Editing a nanobody against an Amycolatopsis anti-sigma factor antagonist

The target was an anti-sigma factor antagonist from Amycolatopsis: MAFDTEAAQPTPLAMTATEHPHDAITIEVAGDVDAATSPRLRARLRDLVESRPSAVVVDMTAVGFCDSSGLSVLVQLNRYCTESGIALSIRPSKVVRRAIELTGLLATLTMAD

The starting binder was this nanobody, numbered sequentially along the chain: QVQLQESGGGVVGPGGSLRLACAFSGRTSGILNIAWFRQTPGEERDFVAAIELRRDNTSYGDFVEGRFTITRDNAKNTVNLQMNFLKPEDTADYYCAAVQEINEYSLEIYWGQGTQVTVSS

Modelled complex:
Amino acid sequence: MAFDTEAAQPTPLAMTATEHPHDAITIEVAGDVDAATSPRLRARLRDLVESRPSAVVVDMTAVGFCDSSGLSVLVQLNRYCTESGIALSIRPSKVVRRAIELTGLLATLTMAD
Amino acid sequence: QVQLQESGGGVVGPGGSLRLACAFSGRTSGILNIAWFRQTPGEERDFVAAIELRRDNTSYGDFVEGRFTITRDNAKNTVNLQMNFLKPEDTADYYCAAVQEINEYSLEIYWGQGTQVTVSS
């Protein structure tokens, strides 16, 4: 059975958080980050950092698309973490790294490879 | 919207130096960073360097290898790229770019017109 490409649904955004020693959190993000999904990402990240962990890694290695709405989420998260003393880093996919590079955000966001 | 103007490009021999400037004006509130990119015909733009305007954090492309320094002149709304020990492979059009927070939900990127750097014997 073939799917109609014009009726294709966007890939759901999947998010899984794991706690680590020393009050550190990794959140794994999979799917596309765009205007339709970025509100859910923003809300989940906001909830995670409210407890003020020592460090957060946003693992985006399974993210296949990231537009300006996704980058805005990361910039806002970075601002909050900086003000709150939380060590934030991003583990990017190739697509996410390229988006960060093309906007010059390598000076703003910390990459975790 | 923000306006960007590059200057300082030119022709220099191998091992020489050039200092590029990116002047930004217009609607400058909300600028997060100023960055330099370079491009040769037929290739994608390469990241050279960026400076975050709030804390002056910097980042450099791997090929820079300590030869370039990005700095900011707060009084003049200018970001400079000091390029030392230039090699023929540094020949390219150099562009500055600004990323600006338009509102809490969106970013925009603005590009300058570019300035040519040519390194030849």
């Amino acid at each position: 059975m073939a799917f109609d490409t014009e009726a294709a649904q966007p890939t759901p955004l999947a998010m899984t958080a794991t706690e680590h020693p020393h009050d550190a959190i990794t959140i794994e993000v999979a799917g596309d980050v765009d205007a339709a999904t970025s509100p859910r990402l923003r809300a989940r990240l906001r909830d995670l950092v409210e407890s003020r962990p020592s460090a957060v890694v946003v693992d985006m290695t399974a993210v296949g698309f990231c537009d300006s709405s996704g980058l805005s989420v990361l910039v806002q998260l970075n601002r909050y973490c900086t003000e709150s003393g939380i060590a934030l880093s991003i583990r990017p996919s190739k697509v996410v790294r390229r988006a960060i590079e093309l906007t010059g955000l390598l000076a703003t966001l910390t990459m975790a490879d | 919207q923000v306006q960007l103007q590059e200057s300082g490009g030119g022709v220099v021999g191998p091992g020489g130096s050039l200092r590029l400037a990116c002047a930004f004006s217009g609607r400058t509130s909300g600028i997060l960073n100023i960055a330099w990119f370079r491009q040769t015909p037929g290739e994608e733009r390469d990241f050279v360097a960026a400076i975050e305007l709030r804390r002056d954090n910097t980042s450099y492309g791997d090929f820079v290898e300590g030869r370039f320094t990005i700095t900011r002149d707060n009084a003049k709304n200018t970001v400079n790229l000091q390029m030392n020990f230039l090699k023929p492979e540094d020949t390219a059009d150099y562009y500055c770019a600004a990323v600006q927070e338009i509102n809490e939900y969106s970013l925009e990127i603005y590009w300058g017109q570019g300035t040519q750097v040519t390194v030849s014997s």

Nothing here was measured; all structures and binding effects are predictions.

The first variant carried L32R, which sharply lowered predicted affinity. In the starting design, the binder's L32, in CDR1, rested against V75 on a target helix. With arginine there, the complex could not be modeled with confidence. A likely reason is that a long, charged side chain was a poor partner for the nonpolar valine. The starting design remained the parent, the best design so far and the base for the next edit.

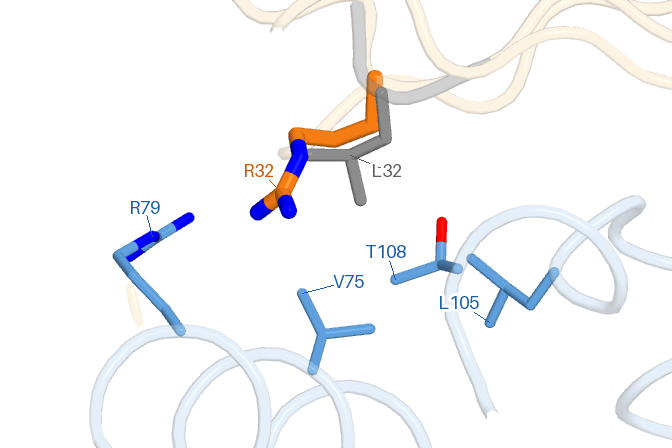
L32R near target V75, R79, L105 and T108, with the old side chain gray, the new one orange and target residues blue. Each close-up shows one of several predicted models, with close polar atoms joined by dashes; some don't hold up in repeat predictions, and the text doesn't count them.

When R55T was introduced into the parent, predicted binding held about steady. The binder's R55, in CDR2, had only grazed target N78, T82 and T108, and threonine made no lasting contact. Little seemed to depend on this arginine in this parent, and the edit was not kept.

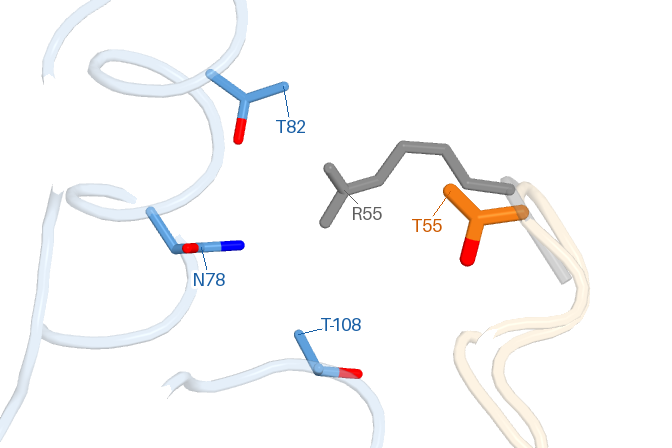
R55T with target N78, T82 and T108.

Modeled next was N33V+R55T, which appeared to impair binding. The binder's N33, in CDR1, had lain against target G104 and hydrogen-bonded to the backbone of T103 and G104. Valine kept the contact with G104, but its side chain cannot form hydrogen bonds. T55 again stayed clear of the target, while the binder's E52 gained a hydrogen bond to target T108. Since R55T alone had been about neutral, the lost backbone bonds were the likelier cause. Neither edit was kept.

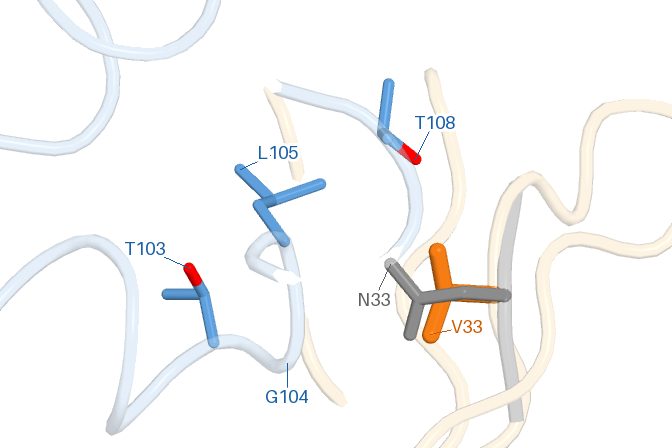
N33V with target T103, G104, L105 and T108.

The edit S59Y lowered predicted affinity. The binder's S59, in CDR2, sat against target L106 and A107, and tyrosine met the same residues. The contacts alone did not explain the decline, though the ring may have been too bulky for a place where serine fitted. Serine stayed.

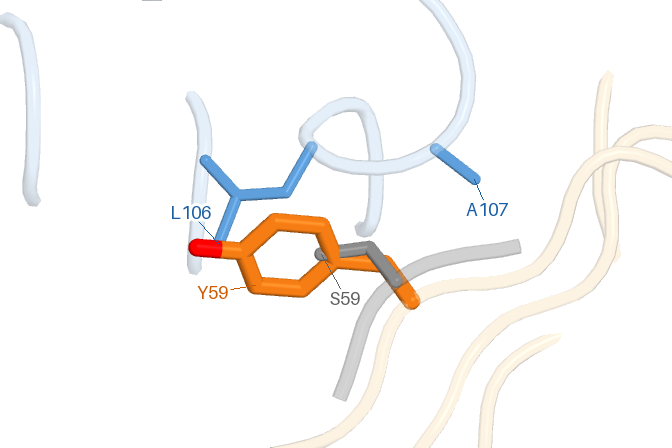
S59Y beside target L106 and A107.

With E52D in the parent, predicted binding improved. The glutamate, in the binder's CDR2, had leaned on target A107 and T108. Aspartate preserved those contacts and added a hydrogen bond to T108. It carries the same charge on a side chain one carbon shorter, which probably placed the carboxylate better and left less flexibility to lose on binding. This variant became the parent.

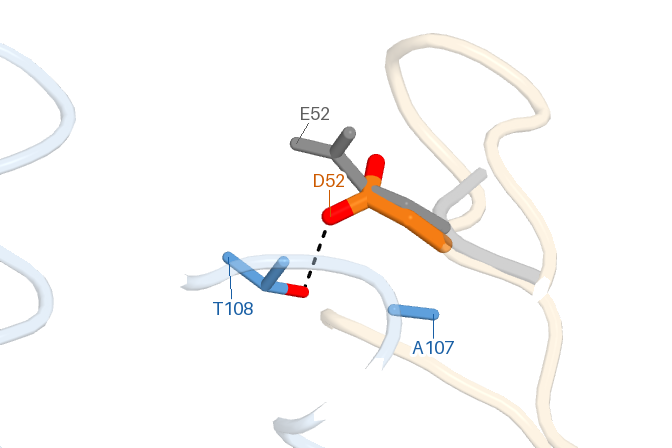
E52D beside target A107 and T108.

The next model carried N33T, and it appeared to weaken binding. Threonine still hydrogen-bonded to the backbone of target G104, but it lost asparagine's bond to T103 and its close fit against G104. Polarity alone was evidently not enough: a short hydroxyl side chain probably could not span the backbone groups that the amide reached. The parent was unchanged.

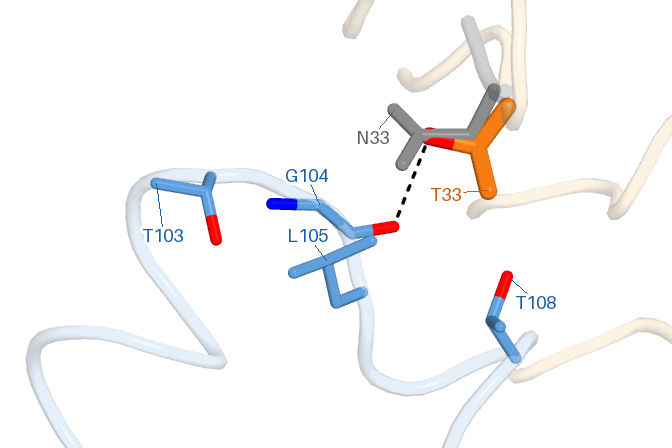
N33T with target T103, G104, L105 and T108.

Together, D52T+T58Y greatly reduced predicted affinity. Of these CDR2 residues, D52 had touched target A107 and T108 and hydrogen-bonded to the latter, whereas T58 had only brushed A107. The variant gave no reliable bound structure. Losing the aspartate's bond or crowding the site with tyrosine could each have done harm, but the effects could not be separated, and both edits were dropped.

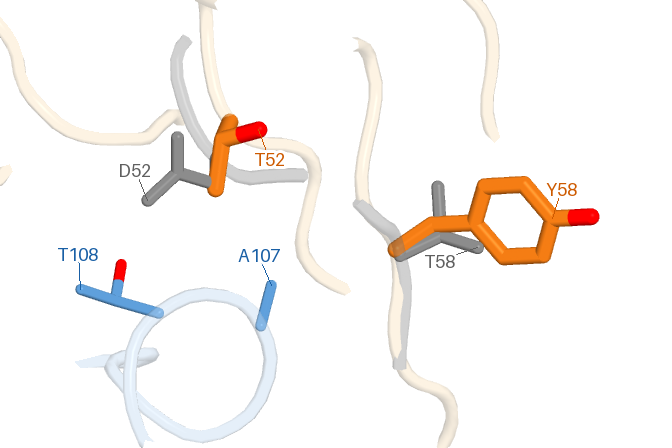
D52T+T58Y with target A107 and T108.

When I102L+I109L was introduced into the binder's CDR3, predicted binding improved. Binder position 102 had no persistent contact with the target before or after. I109 had rested on target T103, while L109 only skimmed target L102 and T103. Elsewhere in the loop, the binder's E101 gained a hydrogen bond to target Q76, and the backbone of its E104 lost one to that same residue. Leucine branches farther from the backbone than isoleucine, so the loop may have settled differently, but the contacts gave no clear explanation and neither edit could be credited alone. Both joined E52D in the parent.

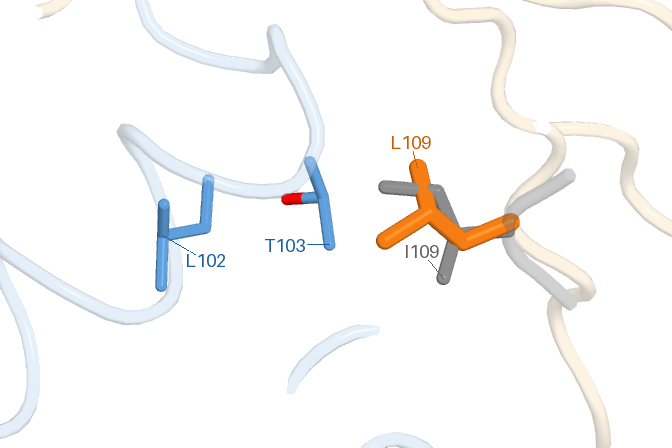
I109L near target L102 and T103.

The following variant, R54W, appeared in the model to enhance binding. The binder's R54, in CDR2, had put a positive charge close to target R79, which is also positive. Tryptophan instead lay against R79 and T82 on the target helix. The edit plausibly both relieved repulsion and supplied a broad ring, a good partner for an arginine's flat tip and hydrocarbon stem. R54W was carried forward.

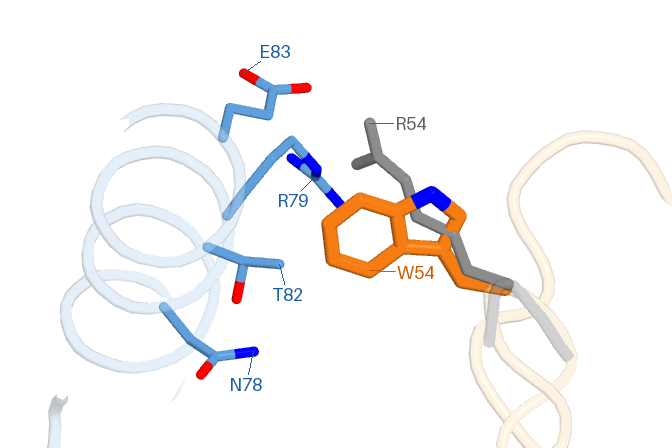
R54W with target N78, R79, T82 and E83.

L32K caused a large drop in predicted affinity. Lysine replaced the binder leucine that touched target V75, and, as with arginine, no dependable binding arrangement emerged. The two results suggested that this nonpolar spot did not accept a long, positively charged side chain. Leucine was retained.

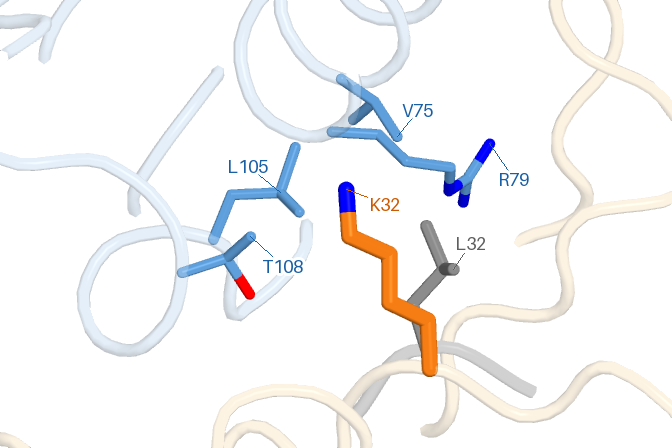
L32K, laid onto the earlier design's pose, with target V75, R79, L105 and T108.

Once L53M+N57R was placed in the parent's CDR2, predicted binding declined. Neither leucine nor methionine at 53 engaged the target. N57 had been at the very edge of contact with target A107, whereas R57 hydrogen-bonded to the backbone of target T108, and the binder's D52 gained close contact with T108. These added contacts did not account for the decline, a reminder that a new hydrogen bond need not mean a better design. The pair was set aside.

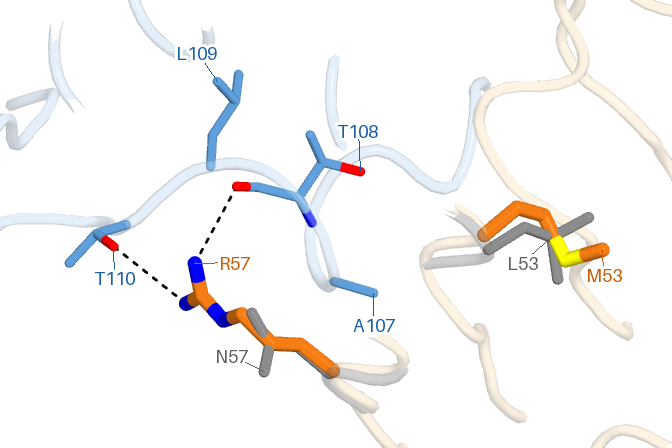
L53M+N57R with target A107, T108, L109 and T110.

N33H+S59Y was modeled next and appeared to impair binding severely. In the parent, N33 held the target backbone at T103 and G104, and S59 met target L106 and A107. The variant could not be placed confidently on the target. S59Y had already been unfavorable in an earlier parent, and histidine's rigid ring may have failed to reproduce the amide's bonds, but each edit's share was unknown. Neither was kept.

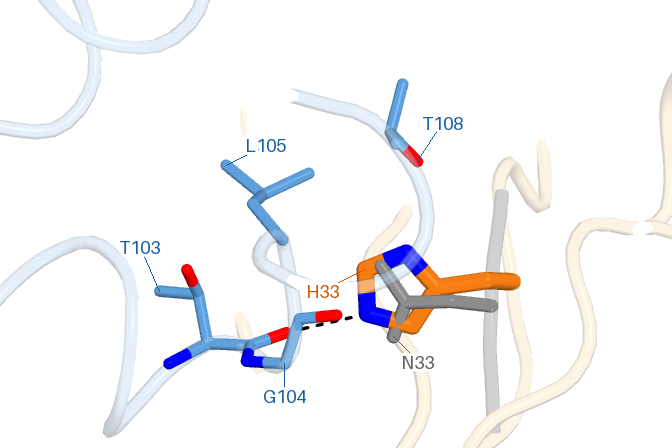
N33H with target T103, G104, L105 and T108.

On its own, N33V lowered predicted affinity. Valine again touched target G104 while giving up the hydrogen bonds to the backbone of T103 and G104. With no accompanying edit, this result supported the earlier inference that valine had been the liability in N33V+R55T. The parent kept its asparagine.

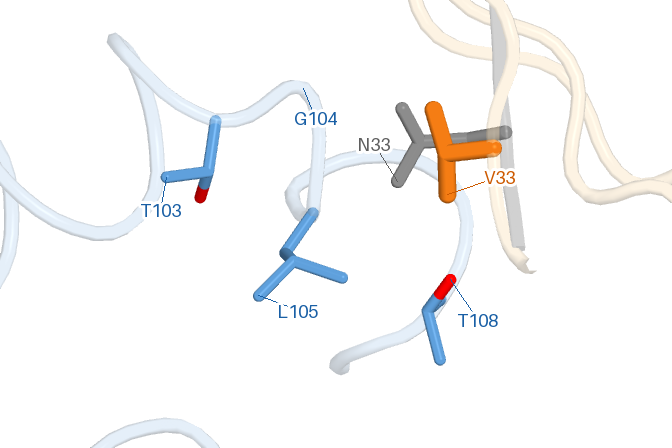
N33V near target T103, G104, L105 and T108.

When N33Q was introduced, predicted binding declined steeply. Glutamine kept the bond to the backbone of target G104, lost the one to T103, and reached on to touch L105 and hydrogen-bond to T108. Other contacts shifted too. The binder's framework residues F37 and F47 left target E101 and met G104, its A50 lost contact with G104, and its V99 picked up target L105. The same amide on a longer stem seemed to push the surrounding interface out of register, and the edit was discarded.

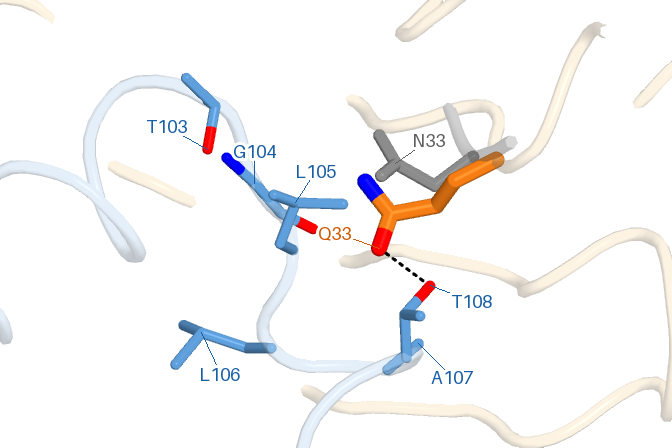
N33Q with target T103, G104, L105, L106, A107 and T108.

The model of L107F indicated weaker binding. The binder's L107, in CDR3, nestled against L71 and S72 on a target helix. Phenylalanine kept those partners and also reached target S68 and L105. The wider contact did not explain the loss, although a rigid ring may have fitted less comfortably than leucine. The parent stayed as it was.

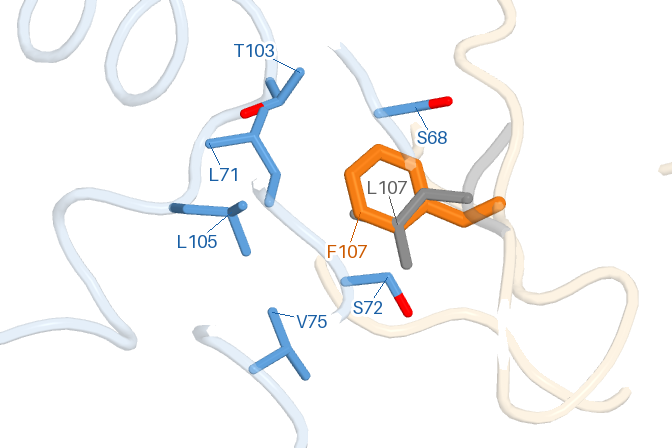
L107F with target S68, L71, S72, V75, T103 and L105.

E108Q left predicted affinity essentially unchanged. Neither glutamate nor glutamine at this CDR3 position of the binder made a stable contact with the target, so removing the charge presumably had little to act on. The edit was not adopted.

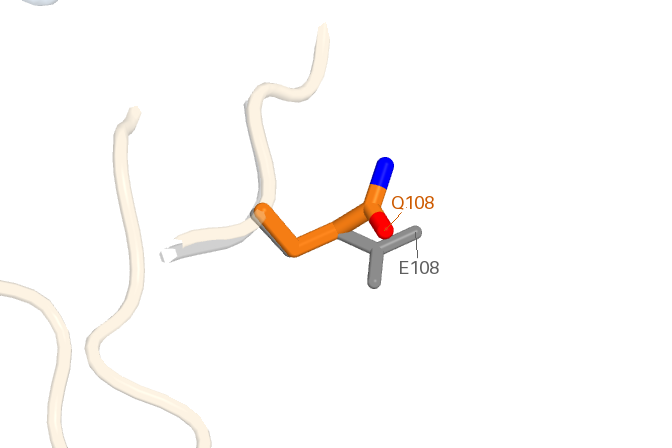
E108Q, with no target residue close enough to be drawn.

With R55T+N57R in the parent, predicted binding fell sharply. In this parent the binder's R55 rested on target T82, a contact that threonine lost. R57 touched target A107 and hydrogen-bonded to the backbone of T108, but the binder's W54 came away from target R79 and T82. R55T had been harmless before tryptophan arrived, so R55 may since have come to help hold its neighbor against the helix. An edit that is neutral in one parent need not stay so in another. Both edits were rejected.

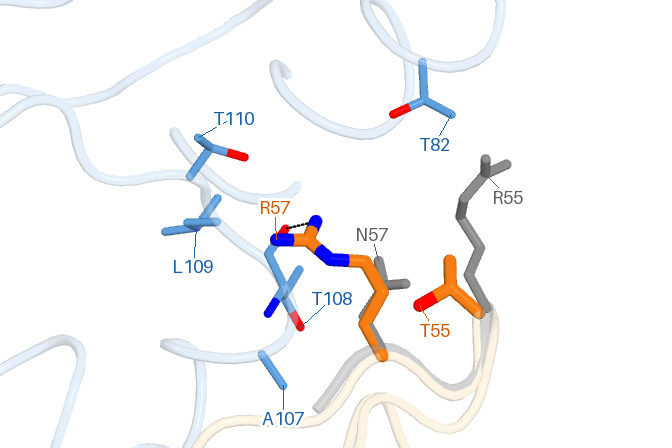
R55T+N57R with target T82, A107, T108, L109 and T110.

Modeled alone, N57R appeared to leave binding about the same. In place of asparagine's glancing contact with target A107, arginine hydrogen-bonded to T110 and to the backbone of T108, and the binder's D52 gained close contact with T108. The cost of ordering a flexible, charged side chain and stripping away its water may have offset those bonds. The result suggested that the earlier losses with N57R came from L53M and R55T, either in themselves or in combination with it. The edit was not kept.

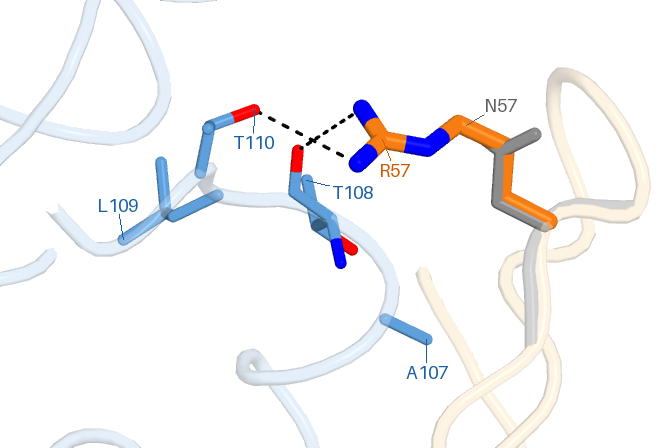
N57R with target A107, T108, L109 and T110.

The best design overall carried E52D+R54W+I102L+I109L. It was predicted to bind far better than the starting nanobody, and its interface was modeled with confidence.

Its sequence was: QVQLQESGGGVVGPGGSLRLACAFSGRTSGILNIAWFRQTPGEERDFVAAIDLWRDNTSYGDFVEGRFTITRDNAKNTVNLQMNFLKPEDTADYYCAAVQELNEYSLELYWGQGTQVTVSS

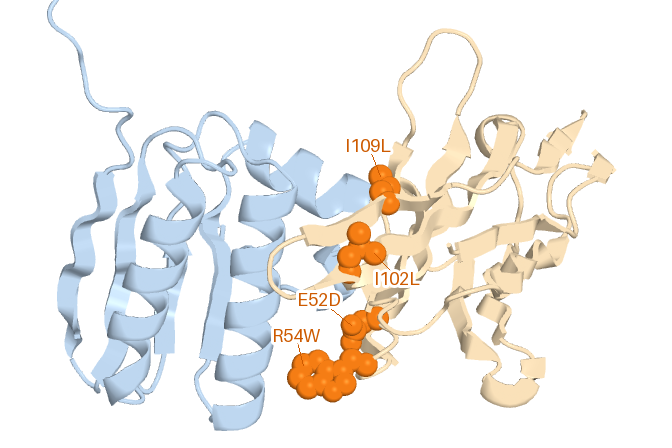
The whole final complex, with the target pale blue, the binder pale orange and the side chains that differ from the start as orange spheres.

Taken together, the predictions favored a binder that fitted closely around the target's stretch from T103 to T108. Binder position 33 called for asparagine, whose amide bonded to the backbone at T103 and G104; valine, threonine and glutamine all did worse, as did histidine in a pair. Position 52 favored aspartate over glutamate, with a hydrogen bond to target T108, and position 59 favored small serine over tyrosine. Along the target helix bearing L71, V75, R79 and T82, the preferred binder residues were leucine at 32 and 107 and tryptophan at 54, with R55 retained beside it. Leucines at binder positions 102 and 109 were favored as a pair, perhaps through the shape of CDR3.

The rest of the modeled interface relied on residues that were never edited, so their alternatives remained untested. In the binder's framework, F37 and F47 covered target E101, L102 and L106, while E44 formed a salt bridge with target R98 and the backbone of R45 hydrogen-bonded to it. The binder's A50 and V99 met target G104 and T103, its E101 paired with target R79 and Q76, and its E104 and Y105 between them engaged target R42, S72 and Q76.

The predictions argued against a positive charge at binder position 32 or 54, aromatic bulk at 59 or 107, replacing N33, and edits that pulled W54 off the target helix. They favored side chains of matching length and chemistry over ones that simply touched more of the target.